Student: The target is a PIN domain-containing protein with this sequence: MIILDTSSVLAIARGHRKLLRVADNAAASPFRHLLVPALCLMQAEITDAGSGMSALALPGIDIEPLDTVSSVAVATMVRDGLGGPDVCHALYASLPSPQRPQTDLILTDREDDYPPGTVTVDIDDDRLDD

The starting binder is a nanobody: EVQLLESGGGLVQPGGSLRLSCAASGFTISDHYMSWVRQAPGKGPEWVSGIMSVRDATYYAASVKGRFTISRDNSKNTLYLQMNSLRAEDTAVYYCARLPGPRKVADAYPRGQGTLVTVSS

Predicted complex (target, then binder):
Amino acid sequence: MIILDTSSVLAIARGHRKLLRVADNAAASPFRHLLVPALCLMQAEITDAGSGMSALALPGIDIEPLDTVSSVAVATMVRDGLGGPDVCHALYASLPSPQRPQTDLILTDREDDYPPGTVTVDIDDDRLDD
Amino acid sequence: EVQLLESGGGLVQPGGSLRLSCAASGFTISDHYMSWVRQAPGKGPEWVSGIMSVRDATYYAASVKGRFTISRDNSKNTLYLQMNSLRAEDTAVYYCARLPGPRKVADAYPRGQGTLVTVSS
Repeated sequence: MIILDTSSVLAIARGHRKLLRVADNAAASPFRHLLVPALCLMQAEITDAGSGMSALALPGIDIEPLDTVSSVAVATMVRDGLGGPDVCHALYASLPSPQRPQTDLILTDREDDYPPGTVTVDIDDDRLDD
Repeated sequence: EVQLLESGGGLVQPGGSLRLSCAASGFTISDHYMSWVRQAPGKGPEWVSGIMSVRDATYYAASVKGRFTISRDNSKNTLYLQMNSLRAEDTAVYYCARLPGPRKVADAYPRGQGTLVTVSS
């Protein structure tokens, strides 16, 4: 799994070439899925109307929903000062779980918004061309 | 009053192991992102490892990954750092801290007095 945060959603909506290629590759592969946390979608739509829906029109991109469990977990992270609700939803989505024991990486242009040690990749990183 | 008390430091040879402890009072460590931060002589503070309140997710600086393990015992309100395969460059005063956000190592609140780790032949 690869997490697209608010900045990645906005970048896709604005035509970011590397992320559009990543989305095309994800649509062609059964093993790679791109997830947008719901609160990142919401923040992208607040920032630039239509940006979240434009990104979700791409077939390789799905939503990580906000539910009762994730709402409480995200709230705990926000109270702890780890970031705003969209940052904390991306963090939550990236966490290892019994179903997905590895840490999922976050694609972002704002790596500094995440706590130390978070697995992030800059949206302009050359590794995305692989 | 919030207090953090680090212990377990000492003199150790390269390749050796130490376990650091941080006893917390005045707050519940399982509710917070808790970190180990170190400061070598004449250098600024360096974030080493963190453990998140949610799912006990753990994080490590590249320089220590694979050698150090962060953990906590909620019944004792105590944070731990197991340090294996120690190197001379690990010599520092080690602090436990709450880190409220990324890149705010100097703004960590609260933190203790630290425990000295010296790795030397």

How does it sit on the target?

Tutor: In CDR1, binder His32 and Tyr33 meet target Asp80. In CDR2, binder Val54 rests against target Ala73, Met77, Tyr92 and Leu95, with binder Arg55 alongside. Binder Trp47 and Tyr59 cover target Gly117, and CDR3 reaches target Asp112 to Tyr114. Numbering is sequential along each chain, not an antibody scheme. The structures and all effects on binding are computed, so treat them as plausible estimates rather than measurements.

Student: The first round makes the replacement R103G in the template, meaning the best design so far. Binder Arg103 lies against target Asp112. Would the complex be more or less stable?

Tutor: Less stable, by prediction. The variant has no reliable pose to inspect. In this version of CDR3, glycine may cost a useful contact or leave the loop too flexible.

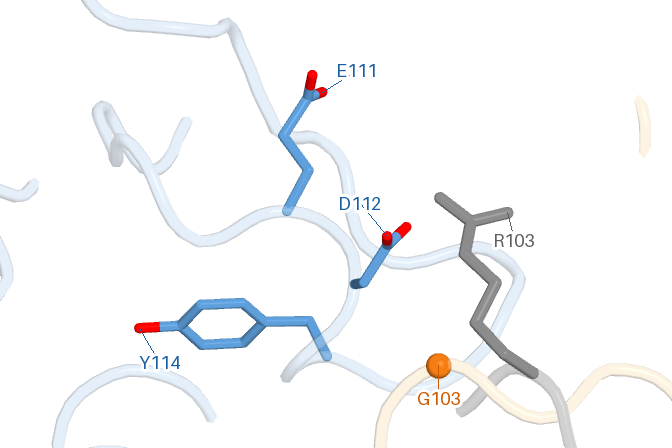
R103G near target Glu111, Asp112 and Tyr114, with the old side chain gray, the new residue orange and target residues blue. The close-ups each come from a single predicted structure, whose polar contacts are dashed; only those that persist from model to model count as bonds in the text.

Student: Binder Tyr33 touches target Leu82 and Pro115, and hydrogen-bonds to the Pro116 backbone and, through its own backbone, to Asp80. Does the nanobody bind better with Y33R?

Tutor: No, predicted binding is far worse, and the binder's placement becomes uncertain. A flexible, charged arginine is probably a poor substitute for an aromatic ring against leucine and proline.

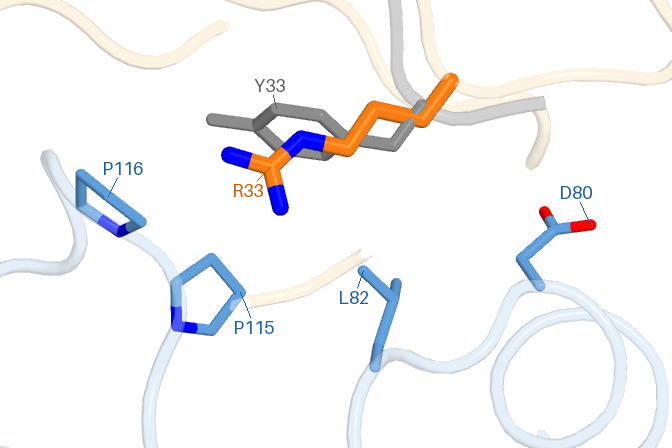
Y33R beside target Asp80, Leu82, Pro115 and Pro116.

Student: Binder Pro102 rests on target Asp113 and Tyr114. Is P102I an upgrade?

Tutor: No, it's a predicted downgrade. Without a trustworthy pose, contacts cannot explain it, though a branched, nonpolar side chain may be ill suited to this acidic stretch.

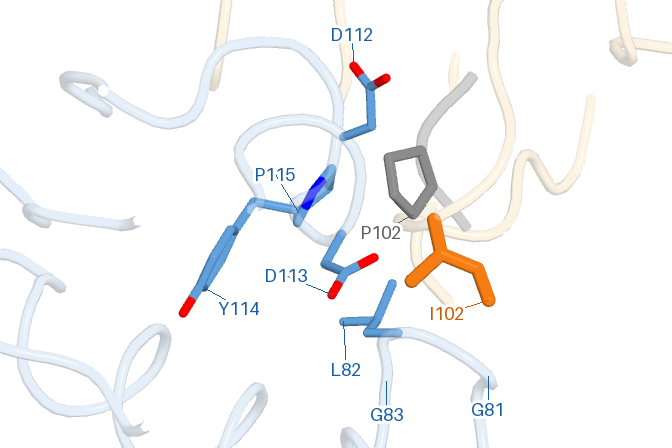
P102I with target Gly81 to Gly83 and Asp112 to Pro115.

Student: Next come D31N and Y33D together. Binder Asp31 only grazes target Asp80, while Tyr33 has its ring on target Leu82 and Pro115. Is this better, worse or the same?

Tutor: Far worse in the prediction, with no dependable pose. I suspect the short, charged aspartate cannot cover that nonpolar patch, but the two replacements are not separated.

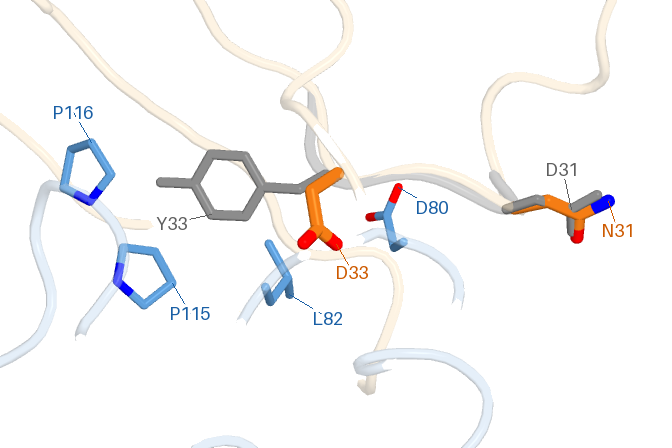
Y33D and D31N laid onto the earlier design's pose, with target Asp80, Leu82, Pro115 and Pro116.

Student: Binder Ala57 in CDR2 hardly reaches target Leu95. With A57H, would the complex be more or less stable?

Tutor: More stable, as modelled, so A57H enters the template. His57 lies against target Leu95 and Pro96. Its ring probably spans a gap that alanine's methyl group leaves open.

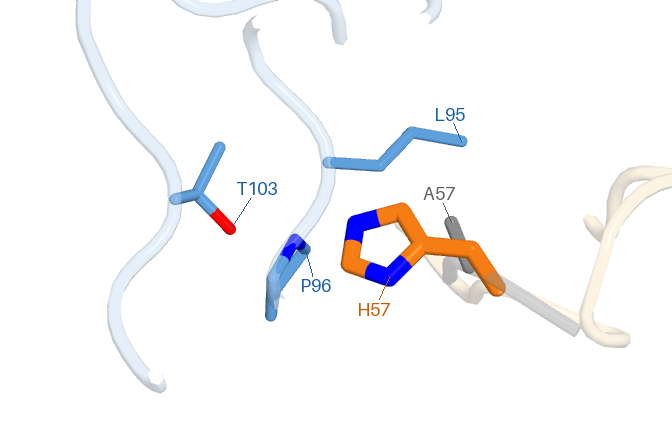
A57H with target Leu95, Pro96 and Thr103.

Student: In this template, binder Arg103 just brushes target Pro116. Does R103G improve binding here?

Tutor: No, it is predicted to be far worse, and no clear pose emerges. So faint a contact doesn't explain the loss. Perhaps glycine loosens a loop that has little else anchoring it.

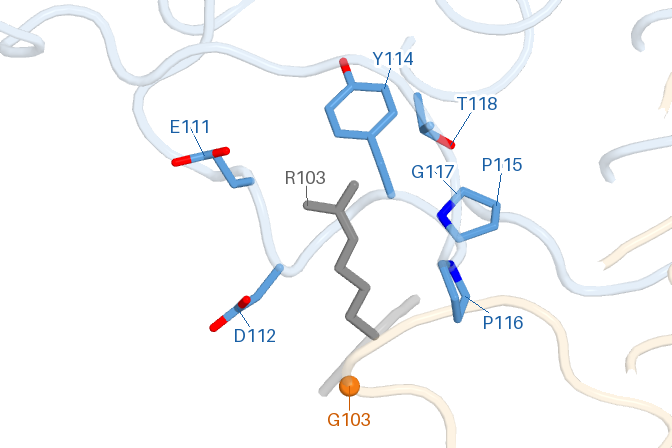
R103G laid onto the earlier design's pose, near target Glu111, Asp112 and Tyr114 to Thr118.

Student: Binder Arg55 leans on target Tyr92 and hydrogen-bonds to it and to the Pro96 backbone. Binder Lys104 touches target Asp112 and forms a salt bridge with Asp113. Is R55M with K104H an upgrade?

Tutor: No, a large predicted downgrade, with the binder's position unresolved. Methionine cannot donate arginine's hydrogen bonds, and a mostly neutral histidine is a weaker partner for aspartate. Either or both could be responsible.

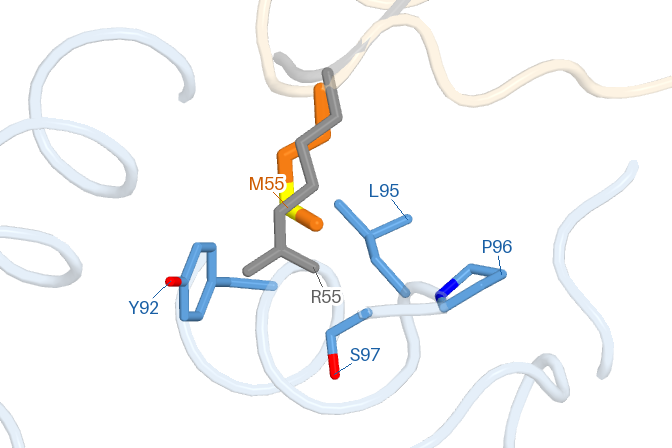
R55M with target Tyr92, Leu95, Pro96 and Ser97.

Student: Another round pairs Y33L with G101E. Binder Tyr33 spans target Asp80, Leu82, Pro115 and Pro116, and binder Gly101 shares a backbone hydrogen bond with target Gly81. Better, worse or the same?

Tutor: Far worse for computed binding, and the new contacts cannot be read with confidence. Leucine lacks tyrosine's flat ring and hydroxyl, while glutamate brings negative charge toward an acidic surface. Both are plausible costs.

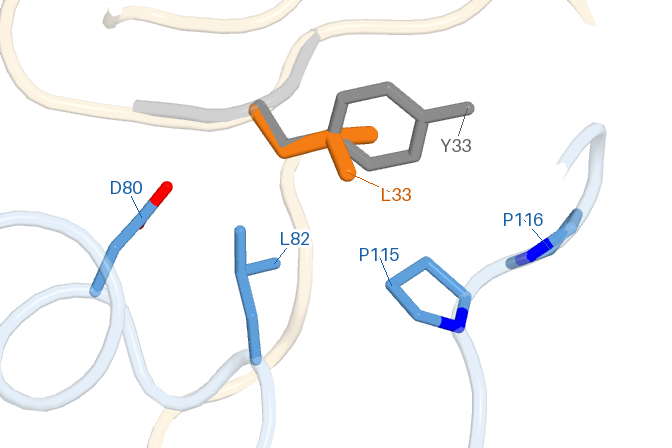
Y33L laid onto the earlier design's pose, with target Asp80, Leu82, Pro115 and Pro116.

Student: Binder Gly101 has that bond to target Gly81, and binder Pro102 sits against target Asp113. Would G101K with P102K make the complex more or less stable?

Tutor: Much more stable, the prediction says, and both join the template. Lys101 lies against target Asp113. Lys102 makes backbone-to-backbone hydrogen bonds with target Asp112 and Tyr114, touches Asp112, Pro115 and Pro116, and hydrogen-bonds to Thr120 and the Thr118 backbone. Elsewhere, binder Arg98 gains a salt bridge to target Asp80, and binder Met52 trades target Leu95 for Leu82 and Pro115.

Positive charge probably suits this acidic region. Removing proline also frees a backbone NH for bonding, and lysine is long enough to lie along a surface and reach polar partners beyond. The credit belongs to the pair.

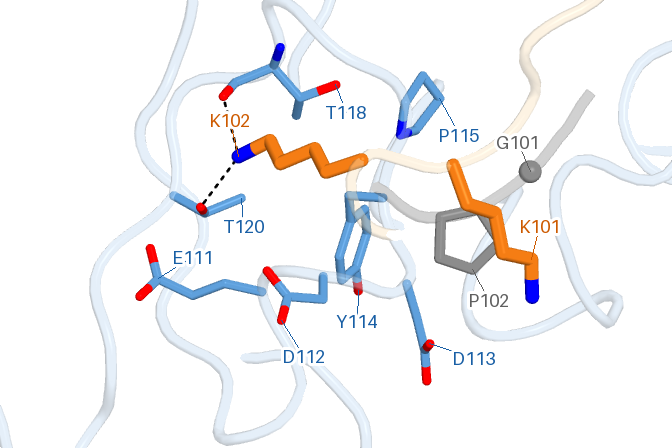
G101K and P102K, with the old binder laid onto the new pose, near target Glu111 to Pro115, Thr118 and Thr120.

Student: Binder His32 touches target Asp80 and hydrogen-bonds to it. Does the nanobody bind better with H32K?

Tutor: Yes, predicted binding improves, and H32K is carried forward. Lys32 still touches Asp80 but lacks the hydrogen bond, so the contacts alone don't explain the gain. Attraction between opposite charges may.

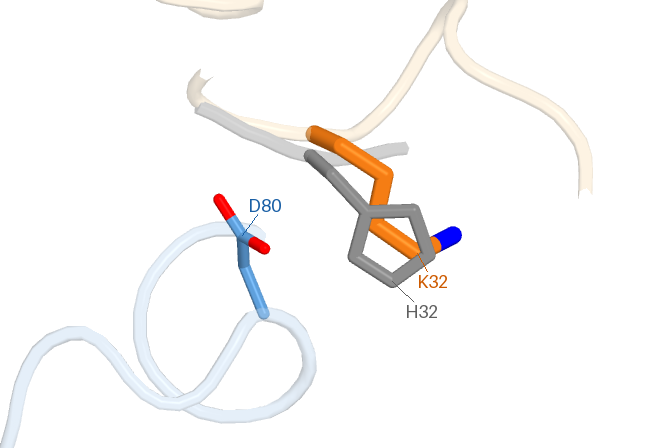
H32K beside target Asp80.

Student: Binder Lys101 touches target Asp113, and Lys102 reaches from target Asp112 to Thr120. Is reverting them with K101G and K102P an upgrade?

Tutor: No, it's a modelled downgrade, so the lysines stay. Neither restored residue holds a consistent target contact. Binder Arg103 loses its backbone bond to target Asp112 and its salt bridge to Asp113, and binder Arg55 loses a bond to the target Leu95 backbone. The lysines seem to help seat the neighbouring residues too.

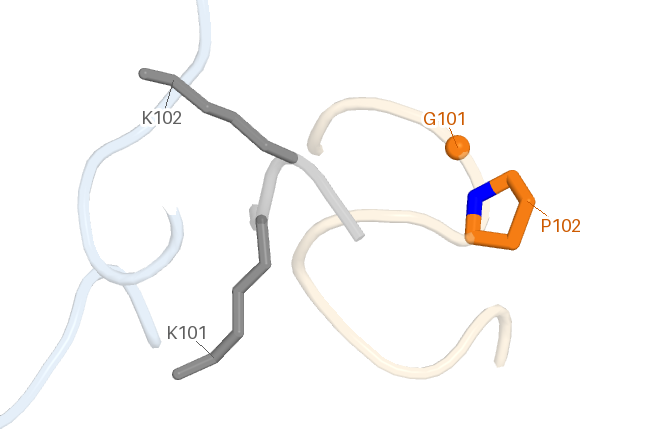
K101G and K102P, with the old binder laid onto the new pose and no target residue near enough to draw.

Student: In the template, then, binder Arg103 touches target Asp112, bonds to its backbone and pairs with Asp113. Is R103G now better, worse or the same?

Tutor: About the same in predicted binding, and the template keeps arginine. Gly103 loses the salt bridge but retains the backbone bond, and binder Lys102 gains contact with target Thr118. With the lysines apparently anchoring the loop, this side chain seems to matter less than before.

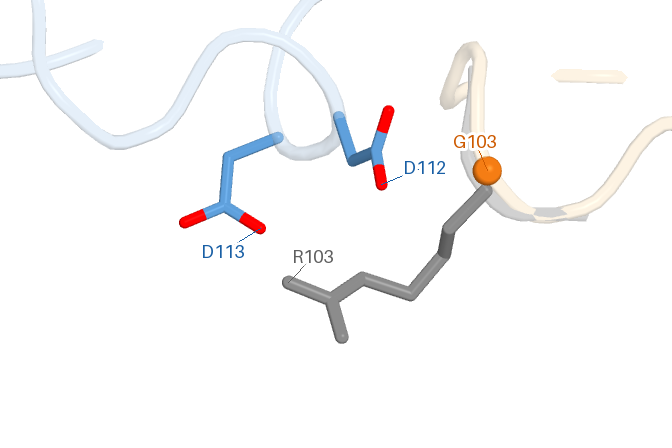
R103G with target Asp112 and Asp113.

Student: Binder Tyr33 still covers target Leu82 and Pro115 and bonds to Asp80 and Pro116. With Y33H, would the complex be more or less stable?

Tutor: Far less stable, as computed. His33 keeps the Asp80 bond and the Leu82 contact, but loses Pro115 and the bond to the Pro116 backbone. The smaller ring is probably too short to bridge both parts of the site.

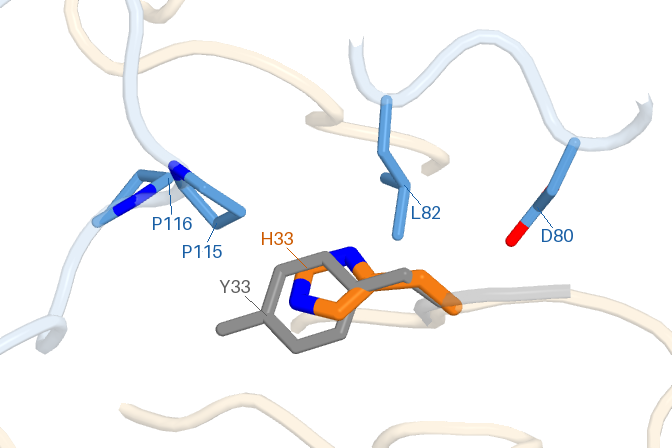
Y33H with target Asp80, Leu82, Pro115 and Pro116.

Student: Binder Arg55 hydrogen-bonds to target Tyr92 and the backbones of Leu95 and Pro96. Binder Tyr59 lies over target Gly117 and Thr118. Is binding better with R55I and Y59Q?

Tutor: No, it is expected to be far worse. Ile55 only touches target Leu95. Gln59 contacts target Gly117 and bonds to its backbone, but leaves Thr118. Binder Tyr33 also swaps its hydrogen bond to target Pro116 for simple contact. Losing arginine's polar network is a likely cost, although neither replacement is tried alone.

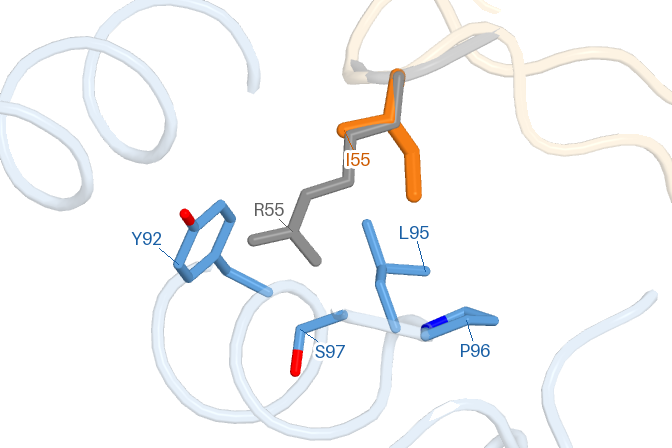
R55I with target Tyr92, Leu95, Pro96 and Ser97.

Student: Binder Lys32 touches target Asp80, and binder His57 rests on target Leu95 and Pro96. Is K32V with H57A an upgrade?

Tutor: No, the prediction makes it a downgrade. Val32 still meets Asp80 but carries no charge, and Ala57 scarcely reaches Leu95 and Pro96. That fits the earlier separate gains at these positions, without showing how the loss divides.

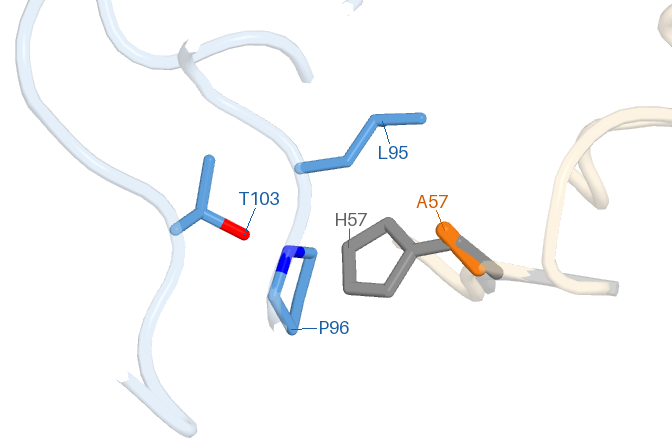
H57A with target Leu95, Pro96 and Thr103.

Student: Binder Lys101 lies against target Asp113. Is K101L better, worse or the same as the template?

Tutor: Worse, by prediction. Leu101 finds no lasting target contact, and binder Lys102 loses its packing against target Asp112 and its backbone bonds to Asp112 and Tyr114. Lys101 therefore appears to contribute in its own right, perhaps by drawing the loop toward the aspartates.

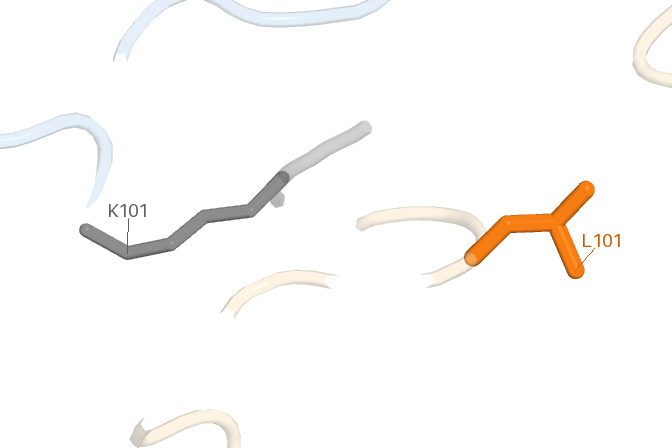
K101L, with the old binder laid onto the new pose and no target residue near enough to draw.

Student: Which design comes out best overall?

Tutor: The one carrying H32K, A57H, G101K and P102K. It is predicted to bind far better than the start, with a confidently modelled interface. Its sequence is: EVQLLESGGGLVQPGGSLRLSCAASGFTISDKYMSWVRQAPGKGPEWVSGIMSVRDHTYYAASVKGRFTISRDNSKNTLYLQMNSLRAEDTAVYYCARLPKKRKVADAYPRGQGTLVTVSS

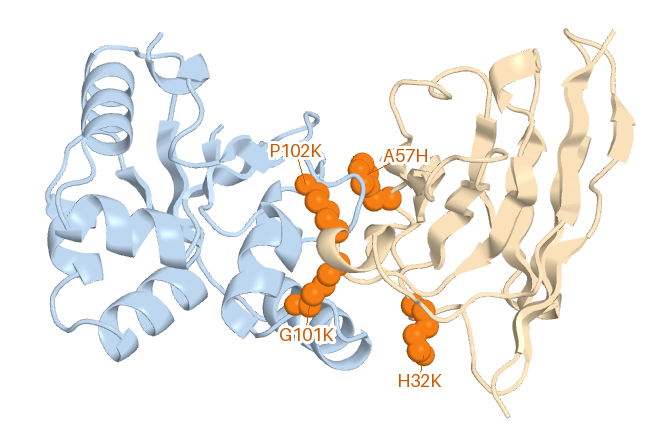
The whole final complex, with the target pale blue, the binder pale orange and side chains that differ from the start as orange spheres.

Student: What does this target want from a binder?

Tutor: The predictions favor positive side chains facing its acidic residues: binder Lys32 and Arg98 at target Asp80, and binder Lys101 and Lys102 along target Asp112 to Tyr114, where the two backbones pair. Binder Arg103 looks dispensable only in the later template that has those lysines.

They also favor rings over the target's leucines and prolines. Binder position 33 calls for tyrosine, which spans target Leu82 and Pro115 and bonds to Pro116, and position 57 does better with histidine than alanine. Binder Arg55 is worth keeping for its hydrogen bonds around target Tyr92, though it and Tyr59 change only in paired replacements. Binder Trp47 and Val54 supply nonpolar contact but are never varied.

The predictions argue against shortening or charging position 33, placing leucine at 101 or isoleucine at 102, and, less certainly, exchanging Arg55 for a nonpolar side chain.